# Side-chain chemistry at the surface of an 8-oxo-dGTP diphosphatase

The chosen site on 8-oxo-dGTP diphosphatase from a Verrucomicrobiota bacterium posed a mixed chemical problem. Aromatic rings and prolines lay among acidic side chains and loops with exposed backbone, so a binder had to cover nonpolar surface while replacing the hydrogen bonds that water would otherwise supply. All structures and binding effects described here were computational estimates, untested by experiment.

Target sequence: MDVVCGIVVREDGKILICQRGEGRALAGLWEFPGGKIESGESPQQALVRELREELSIEVWVGPALTAVAWSYPWAELRLLPFLCVHIAGEMELREHQAMQWVAPELGNCDNWAPADEPICRELQDLAYKHGNLLDMCQHA

Starting sequence of the 85-residue minibinder: NRELLKELMEEVEELIEELEELAEEYEFSEETKKSIASWKTFLKKANVDAMSEETIEKIIEAAEKAIEEYEEAIEEAREARRRLQ

A model of the two together, with the target as the first chain:
């Protein structure tokens, strides 16, 4: 199952994290927002659609990070992460129970959904090397 | 049933402990190894009290399937050990 997620980077270099809502198998853990790729969509198209649905925002989709293969007891998934920039819309929690803007280099992975942990670690390394992740998000 | 899922998750954990002991002398399939790893991670992070009843029912089904597969794998490993005696 192919799933996309977006790491929304703010001008100060902080990233958006969202808390999984009640009822889900890993409710209460933190993740990057996203969802399944639907038939006929590119990964980037799926991510724009999902962030519009989940957060009421429009994003520019930047570079991909390392894909994560993850096995849950009931499903196999392939998580495709992308850096993103917020370009329009007022952010609104439509699916998640909470959100935070956090510094990527100070991330604590203890409360993360398991599939998102490798992404958190990659972001720490990238922030250490580049200072501000927004520098990786060049667009026209 | 939330209580049933908690009991099944404990049983899965116990069977994993036995599988890991037998793995010192028996090579389990890659599927079994992946299943063990995925259950260990899930058992560590799951909060059954926060799940919906629908989610609980799905995971019960997965747990029952894992228990059956693990019991079969254990019996195969034990059978192989007996043939070497």

Initially, the binder's helix 2 lay against target Trp70, Ser71, Pro73 and Trp74, and its Lys45 reached target Glu117. The following loop and helix 3 met the target loop at Gly23 and Ala25. Each variant made several swaps in the template, meaning the best design so far. Swaps always refer to the binder.

## The Gly23 loop and the Ser71 strand

The swaps S52D, T55A and E72K produced essentially no predicted change, and the template stayed. In the binder's loop, Asp52 kept the backbone hydrogen bond to target Gly23 but lacked the side-chain bond that serine had made. On helix 3, Ala55 gave up threonine's bond to Gly23, while position 72 had no lasting target contact either way. These hydroxyls seemed dispensable here, although new packing of binder Ala62 against target Pro73 may have compensated.

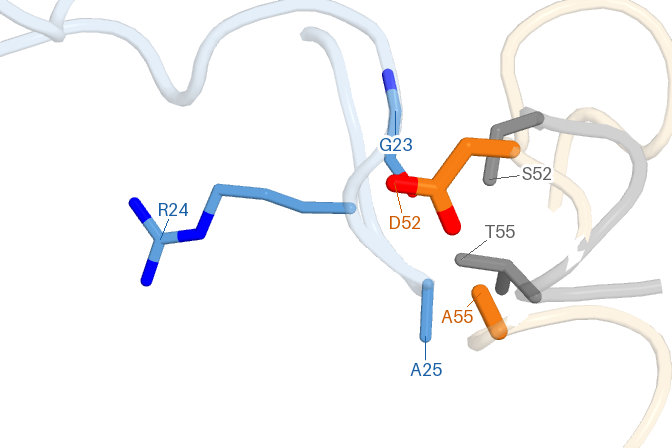
T55A and S52D beside target Gly23, Arg24 and Ala25, with old side chains in gray, new ones in orange and target residues in blue. These views use one predicted model apiece and draw its polar contacts as dashes; only those that persist from model to model count as bonds in the text.

Combining S38Q on helix 2 with T55Y and A62V on helix 3 brought a large predicted loss. Ser38 had rested against target Ser71, Thr55 had bonded to target Gly23, and Ala62 had grazed target Trp74. All three grew, so crowding was plausible, but the variant had no reliable placement from which to read new contacts.

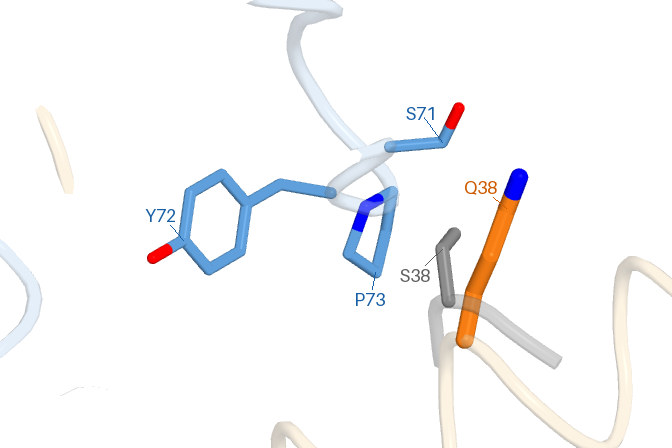
S38Q near target Ser71, Tyr72 and Pro73.

With S38A, T41S and K58M came a predicted gain, and this variant became the template. On helix 2, Ala38 extended serine's contact with target Ser71 to Tyr72 and Pro73, while Ser41 largely withdrew from target Trp70 and Pro114. On helix 3, Met58 lay against target Trp74, where lysine had made no stable contact. A small methyl group and a flexible, uncharged chain plausibly suited these nonpolar surfaces, though neither was tested alone.

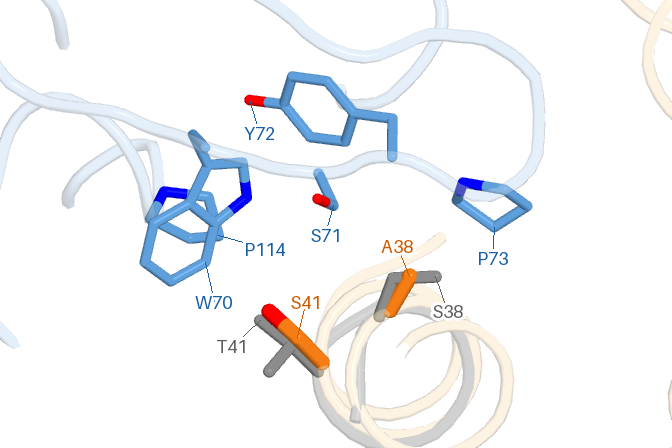
S38A and T41S with target Trp70, Ser71, Tyr72, Pro73 and Pro114.

A large predicted loss followed W39Y, S41A and A50W, and the binder's position became uncertain. On helix 2, Trp39 had covered target Pro73 and Ser41 had hardly reached the target. Loop residue Ala50 had bonded to target Gly23 through its backbone. Tyrosine may have covered the proline less well, or a bulky indole may have disturbed the loop.

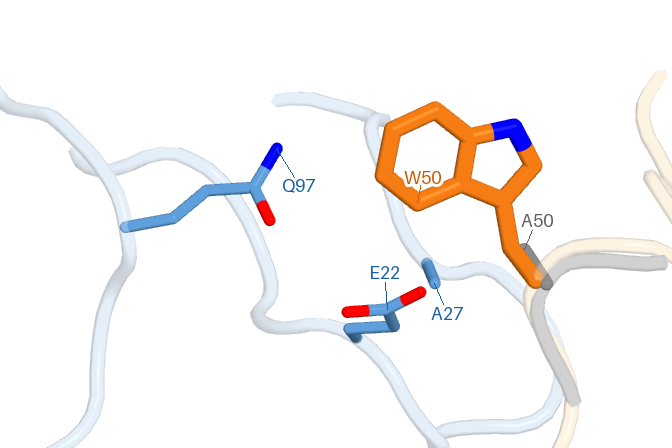
A50W with target Glu22, Ala27 and Gln97.

## Around Glu117, Pro73 and Trp74

K45Y, A50E and M58R together gave a large predicted loss. On helix 2, Lys45 had lain along target Leu29 and Pro114, bonding to the Trp112 backbone and forming a salt bridge with Glu117. Tyrosine could not supply that positive charge. The other swaps put charges beside the target's Gly23 loop and Trp74 ring, and without a dependable complex the effects could not be separated.

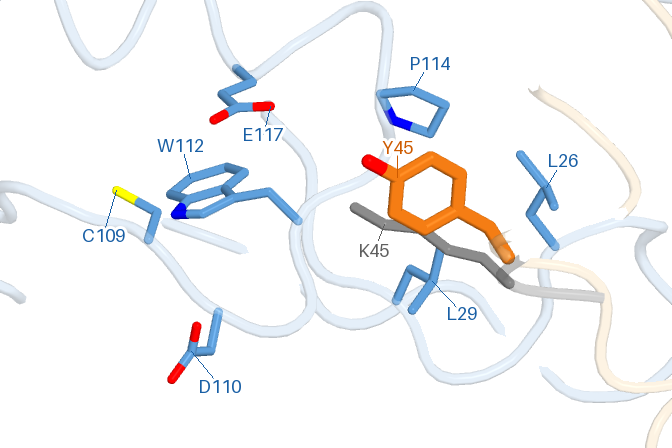
K45Y among target Leu29, Trp112, Pro114 and Glu117.

The variant carrying F42L, A46W and S52F also showed a large predicted loss. Phe42, on helix 2, had spanned target Ala25, Leu26, Pro73 and Trp74, a surface that leucine would probably fill less fully. In the binder's loop, large rings replaced Ala46, which had brushed target Leu26, and Ser52, next to target Gly23. No convincing binding arrangement emerged.

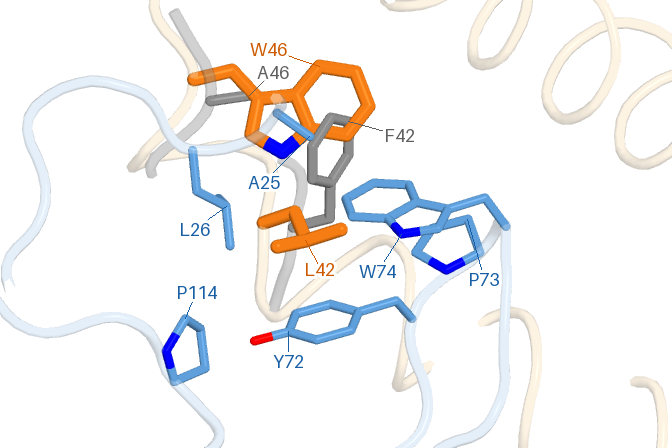
F42L and A46W near target Ala25, Leu26, Pro73 and Trp74.

Three tyrosine swaps, W39Y, T55Y and M58Y, led to a large predicted loss. They replaced the binder's contacts with target Pro73, Gly23 and Trp74, respectively. Tyrosine's rigid ring could copy neither threonine's short reach nor methionine's flexibility, which may explain why the binder found no clear position.

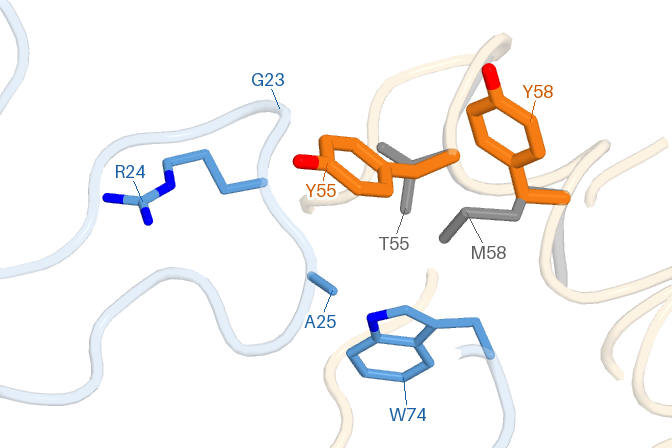
T55Y and M58Y beside target Gly23, Arg24, Ala25 and Trp74.

For K34N, W39Y and T55S, the outcome was a large predicted loss with no trustworthy docked structure. Asparagine removed the charge of Lys34, on helix 2, which had paired with target Glu76. Serine kept a hydroxyl at position 55, where even alanine had been tolerated, so suspicion fell more on the lost salt bridge or the altered ring over target Pro73.

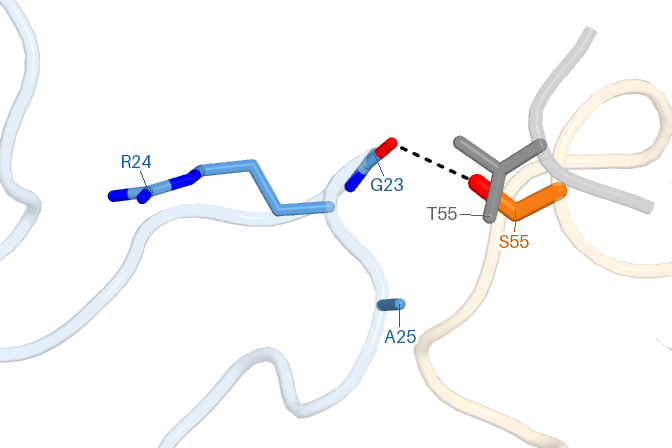
T55S next to target Gly23, Arg24 and Ala25.

A38G, F42L and I59D produced a large predicted loss and left the interface unresolved. Glycine removed the methyl facing target Ser71 to Pro73 and could have loosened helix 2, while leucine shrank the side chain at 42. On helix 3, aspartate put a charge where Ile59 had touched target Trp74. Each swap plausibly eroded nonpolar packing.

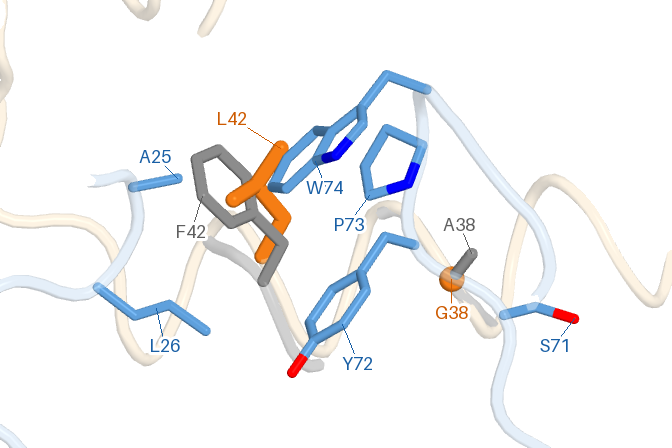
F42L and A38G, overlaid on the template's pose, with target Leu26, Ser71, Pro73 and Trp74.

The set S41F, K45Q and A46L registered a large predicted loss. Glutamine could still donate hydrogen bonds but could not replace the salt bridge from Lys45 to target Glu117. Its binder neighbors at 41 and 46, previously at the fringe of target Trp70 and Leu26, both became bulkier. Their new contacts could not be established.

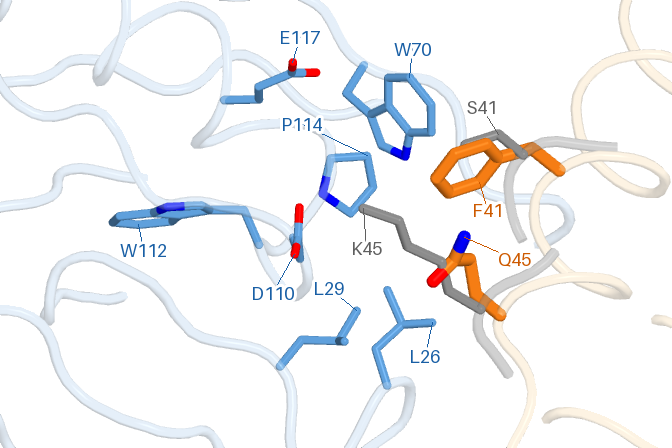
K45Q and S41F near target Trp70, Trp112, Pro114 and Glu117.

When K45E was combined with S52D and M58A, the result was a large predicted loss. Here the contacts could be read. Glu45 still touched target Leu29 but lost lysine's interactions with Trp112, Pro114 and Glu117, and Ala58 fell short of target Trp74. Asp52 kept its backbone bond to target Gly23 and had been tolerated earlier, making charge reversal and lost methionine packing the likelier causes.

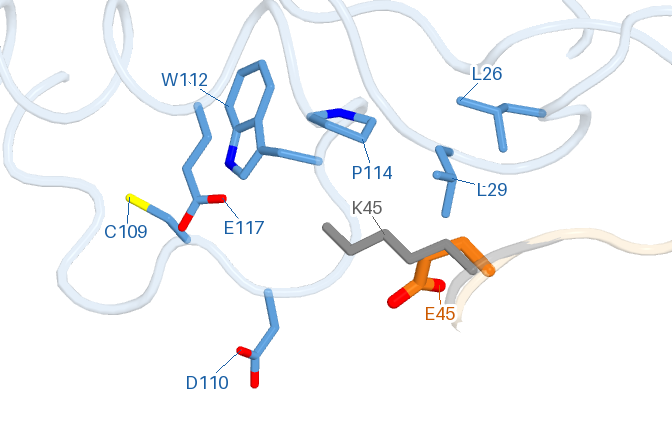
K45E with target Leu29, Trp112, Pro114 and Glu117.

## Between Ala25 and Trp74

F42W, S52N and A62E yielded a large predicted gain and were carried forward in a new template. Trp42 retained phenylalanine's packing against target Ala25, Pro73 and Trp74, gave up Leu26, and added a hydrogen bond to the Ala25 backbone. An indole offers both a broad nonpolar face and an NH donor, which probably suited this meeting of rings and exposed backbone.

Asn52 preserved the backbone bond to target Gly23 without serine's side-chain bond, and Glu62 touched target Trp74 as alanine had. Elsewhere, binder Lys45 gained a bond to the target Cys109 backbone, Thr55 reached target Arg24, and Ile59 left Trp74. The predicted gain belonged to the whole combination.

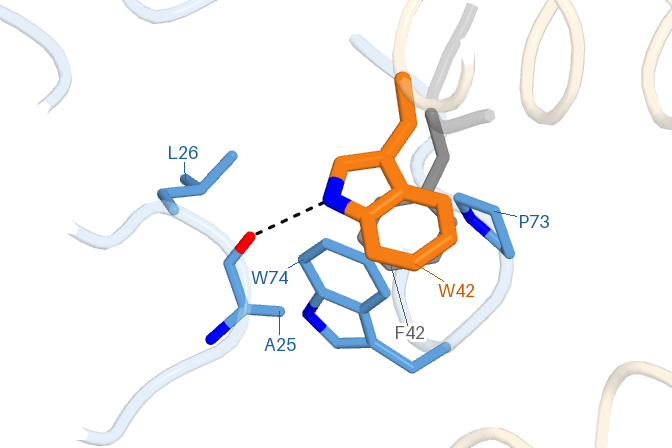
F42W among target Ala25, Leu26, Pro73 and Trp74.

Introducing A38F, A50H and M58I caused a large predicted loss, with no credible placement. Phenylalanine may have been too big for the space Ala38 occupied against target Ser71 to Pro73. Histidine added bulk beside target Gly23, and branched isoleucine might not have reached target Trp74 as methionine did.

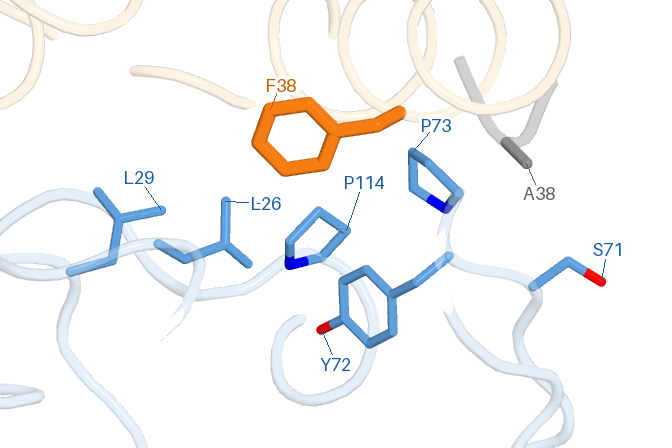
A38F near target Ser71, Tyr72 and Pro73.

W42F, N52D and T55A resulted in a large predicted loss. Phe42 kept the nonpolar contacts and regained target Leu26 but could not bond to the Ala25 backbone. Asp52 held its backbone link to target Gly23, whereas Ala55 lost threonine's bond there and most of its packing. Because Asp52 and Ala55 had made little difference in an earlier setting, the comparison pointed toward the indole's importance without proving it.

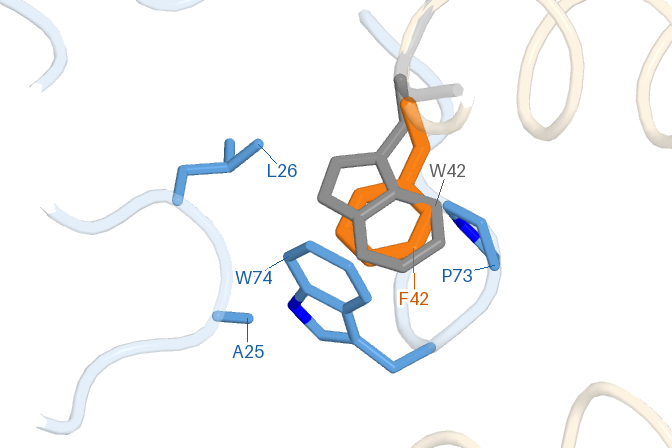
W42F with target Ala25, Leu26, Pro73 and Trp74.

## From Glu76 across to the Trp112 backbone

A large predicted loss accompanied K34L, W39L and M51K. The leucines removed the charge that had paired with target Glu76 and the ring that had covered target Pro73. In the binder's loop, lysine replaced a methionine resting on target Ala25. Any of these could have mattered, since the modeled complex was too uncertain to interpret.

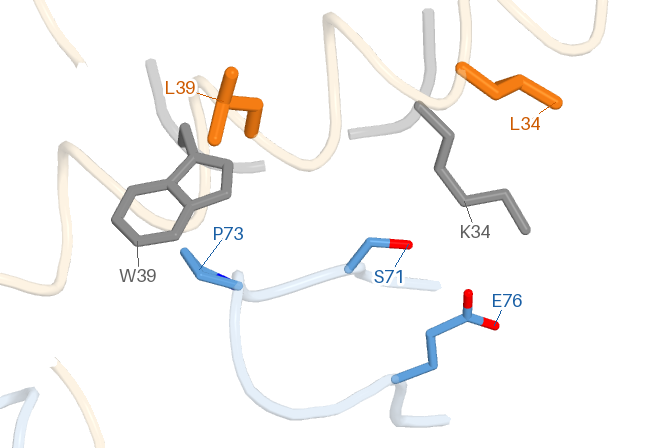
K34L and W39L, superimposed on the template's pose, beside target Ser71, Pro73 and Glu76.

The swaps K45N, N52Q and E62Y amounted to a large predicted loss. Lys45 had bonded to the backbones of target Cys109, Asp110 and Trp112 while pairing with Glu117, and short, neutral asparagine was unlikely to do the same. The other swaps enlarged side chains beside target Gly23 and Trp74. No well-defined interface remained.

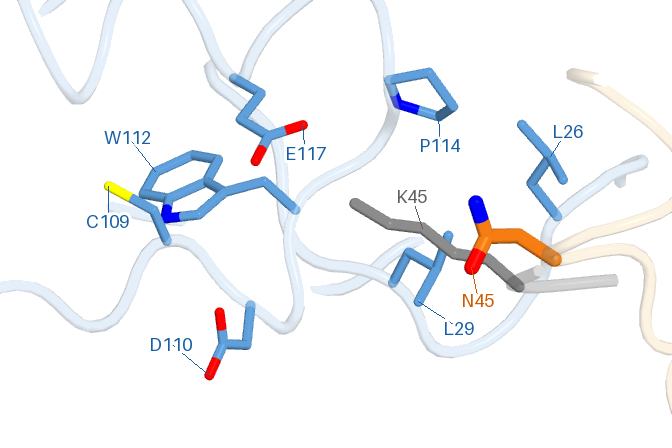
K45N near target Cys109, Asp110, Trp112 and Glu117.

With S41D, K45W and A50V, there was a large predicted loss and no dependable pose. Tryptophan removed the positive charge from an acidic part of the target, and Asp41 added a negative one a helical turn away. Valine brought branching to the binder loop bonded to target Gly23. Every replacement of Lys45 had accompanied a predicted loss, though always alongside other swaps.

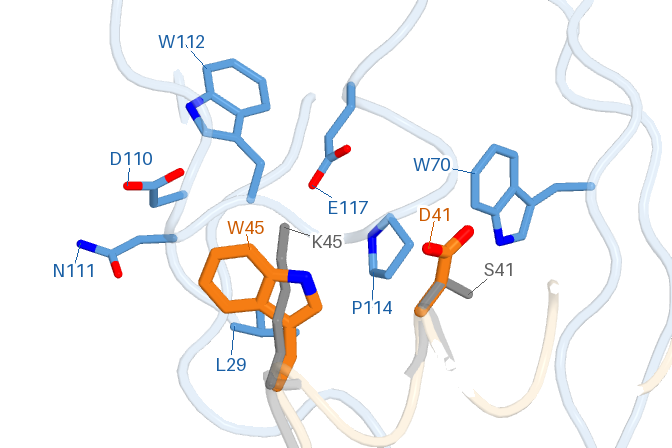
K45W and S41D, placed on the template's pose, with target Trp70, Asp110, Trp112 and Glu117.

A38Q, I59M and E62D gave a large predicted loss, and the binder could not be placed reliably. On helix 3, Ile59 had touched target Ala25 and Glu62 had touched target Trp74, and their replacements were fairly conservative. Glutamine at 38, like phenylalanine, may have crowded the target's Ser71 strand.

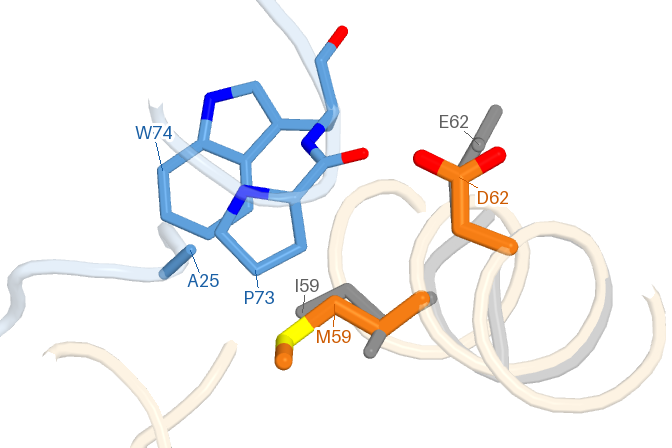
E62D and I59M, laid onto the template's pose, near target Ala25, Pro73 and Trp74.

## What the target asked of a binder

The best design carried S38A, T41S, F42W, S52N, K58M and A62E. It showed a large predicted gain over the start and had a confidently modeled interface.

Final sequence: NRELLKELMEEVEELIEELEELAEEYEFSEETKKSIAAWKSWLKKANVDAMNEETIEMIIEEAEKAIEEYEEAIEEAREARRRLQ

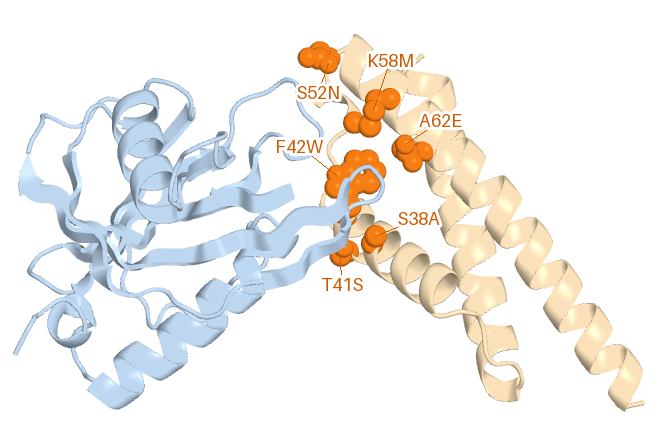
The final complex, with the target in pale blue, the binder in pale orange and side chains changed from the start as orange spheres.

The predictions favored a nonpolar center on the binder: a small alanine at 38 against target Ser71 to Pro73, tryptophan at 39 over Pro73, and flexible methionine at 58 against Trp74. At 42 they favored tryptophan, which could both pack and donate a hydrogen bond to target Ala25. On the flanks, they favored keeping Lys45 for target Glu117 and the nearby backbone carbonyls, and Lys34 for target Glu76. Binder positions 50 and 52 held target Gly23 through their backbones, supported by a compact Thr55.

Since swaps came in groups, each preference remained an inference. The predictions argued against bulk at 38, 46, 50 and 55, against leucine in place of the rings at 39 and 42, and against removing or reversing the positive charge at 45.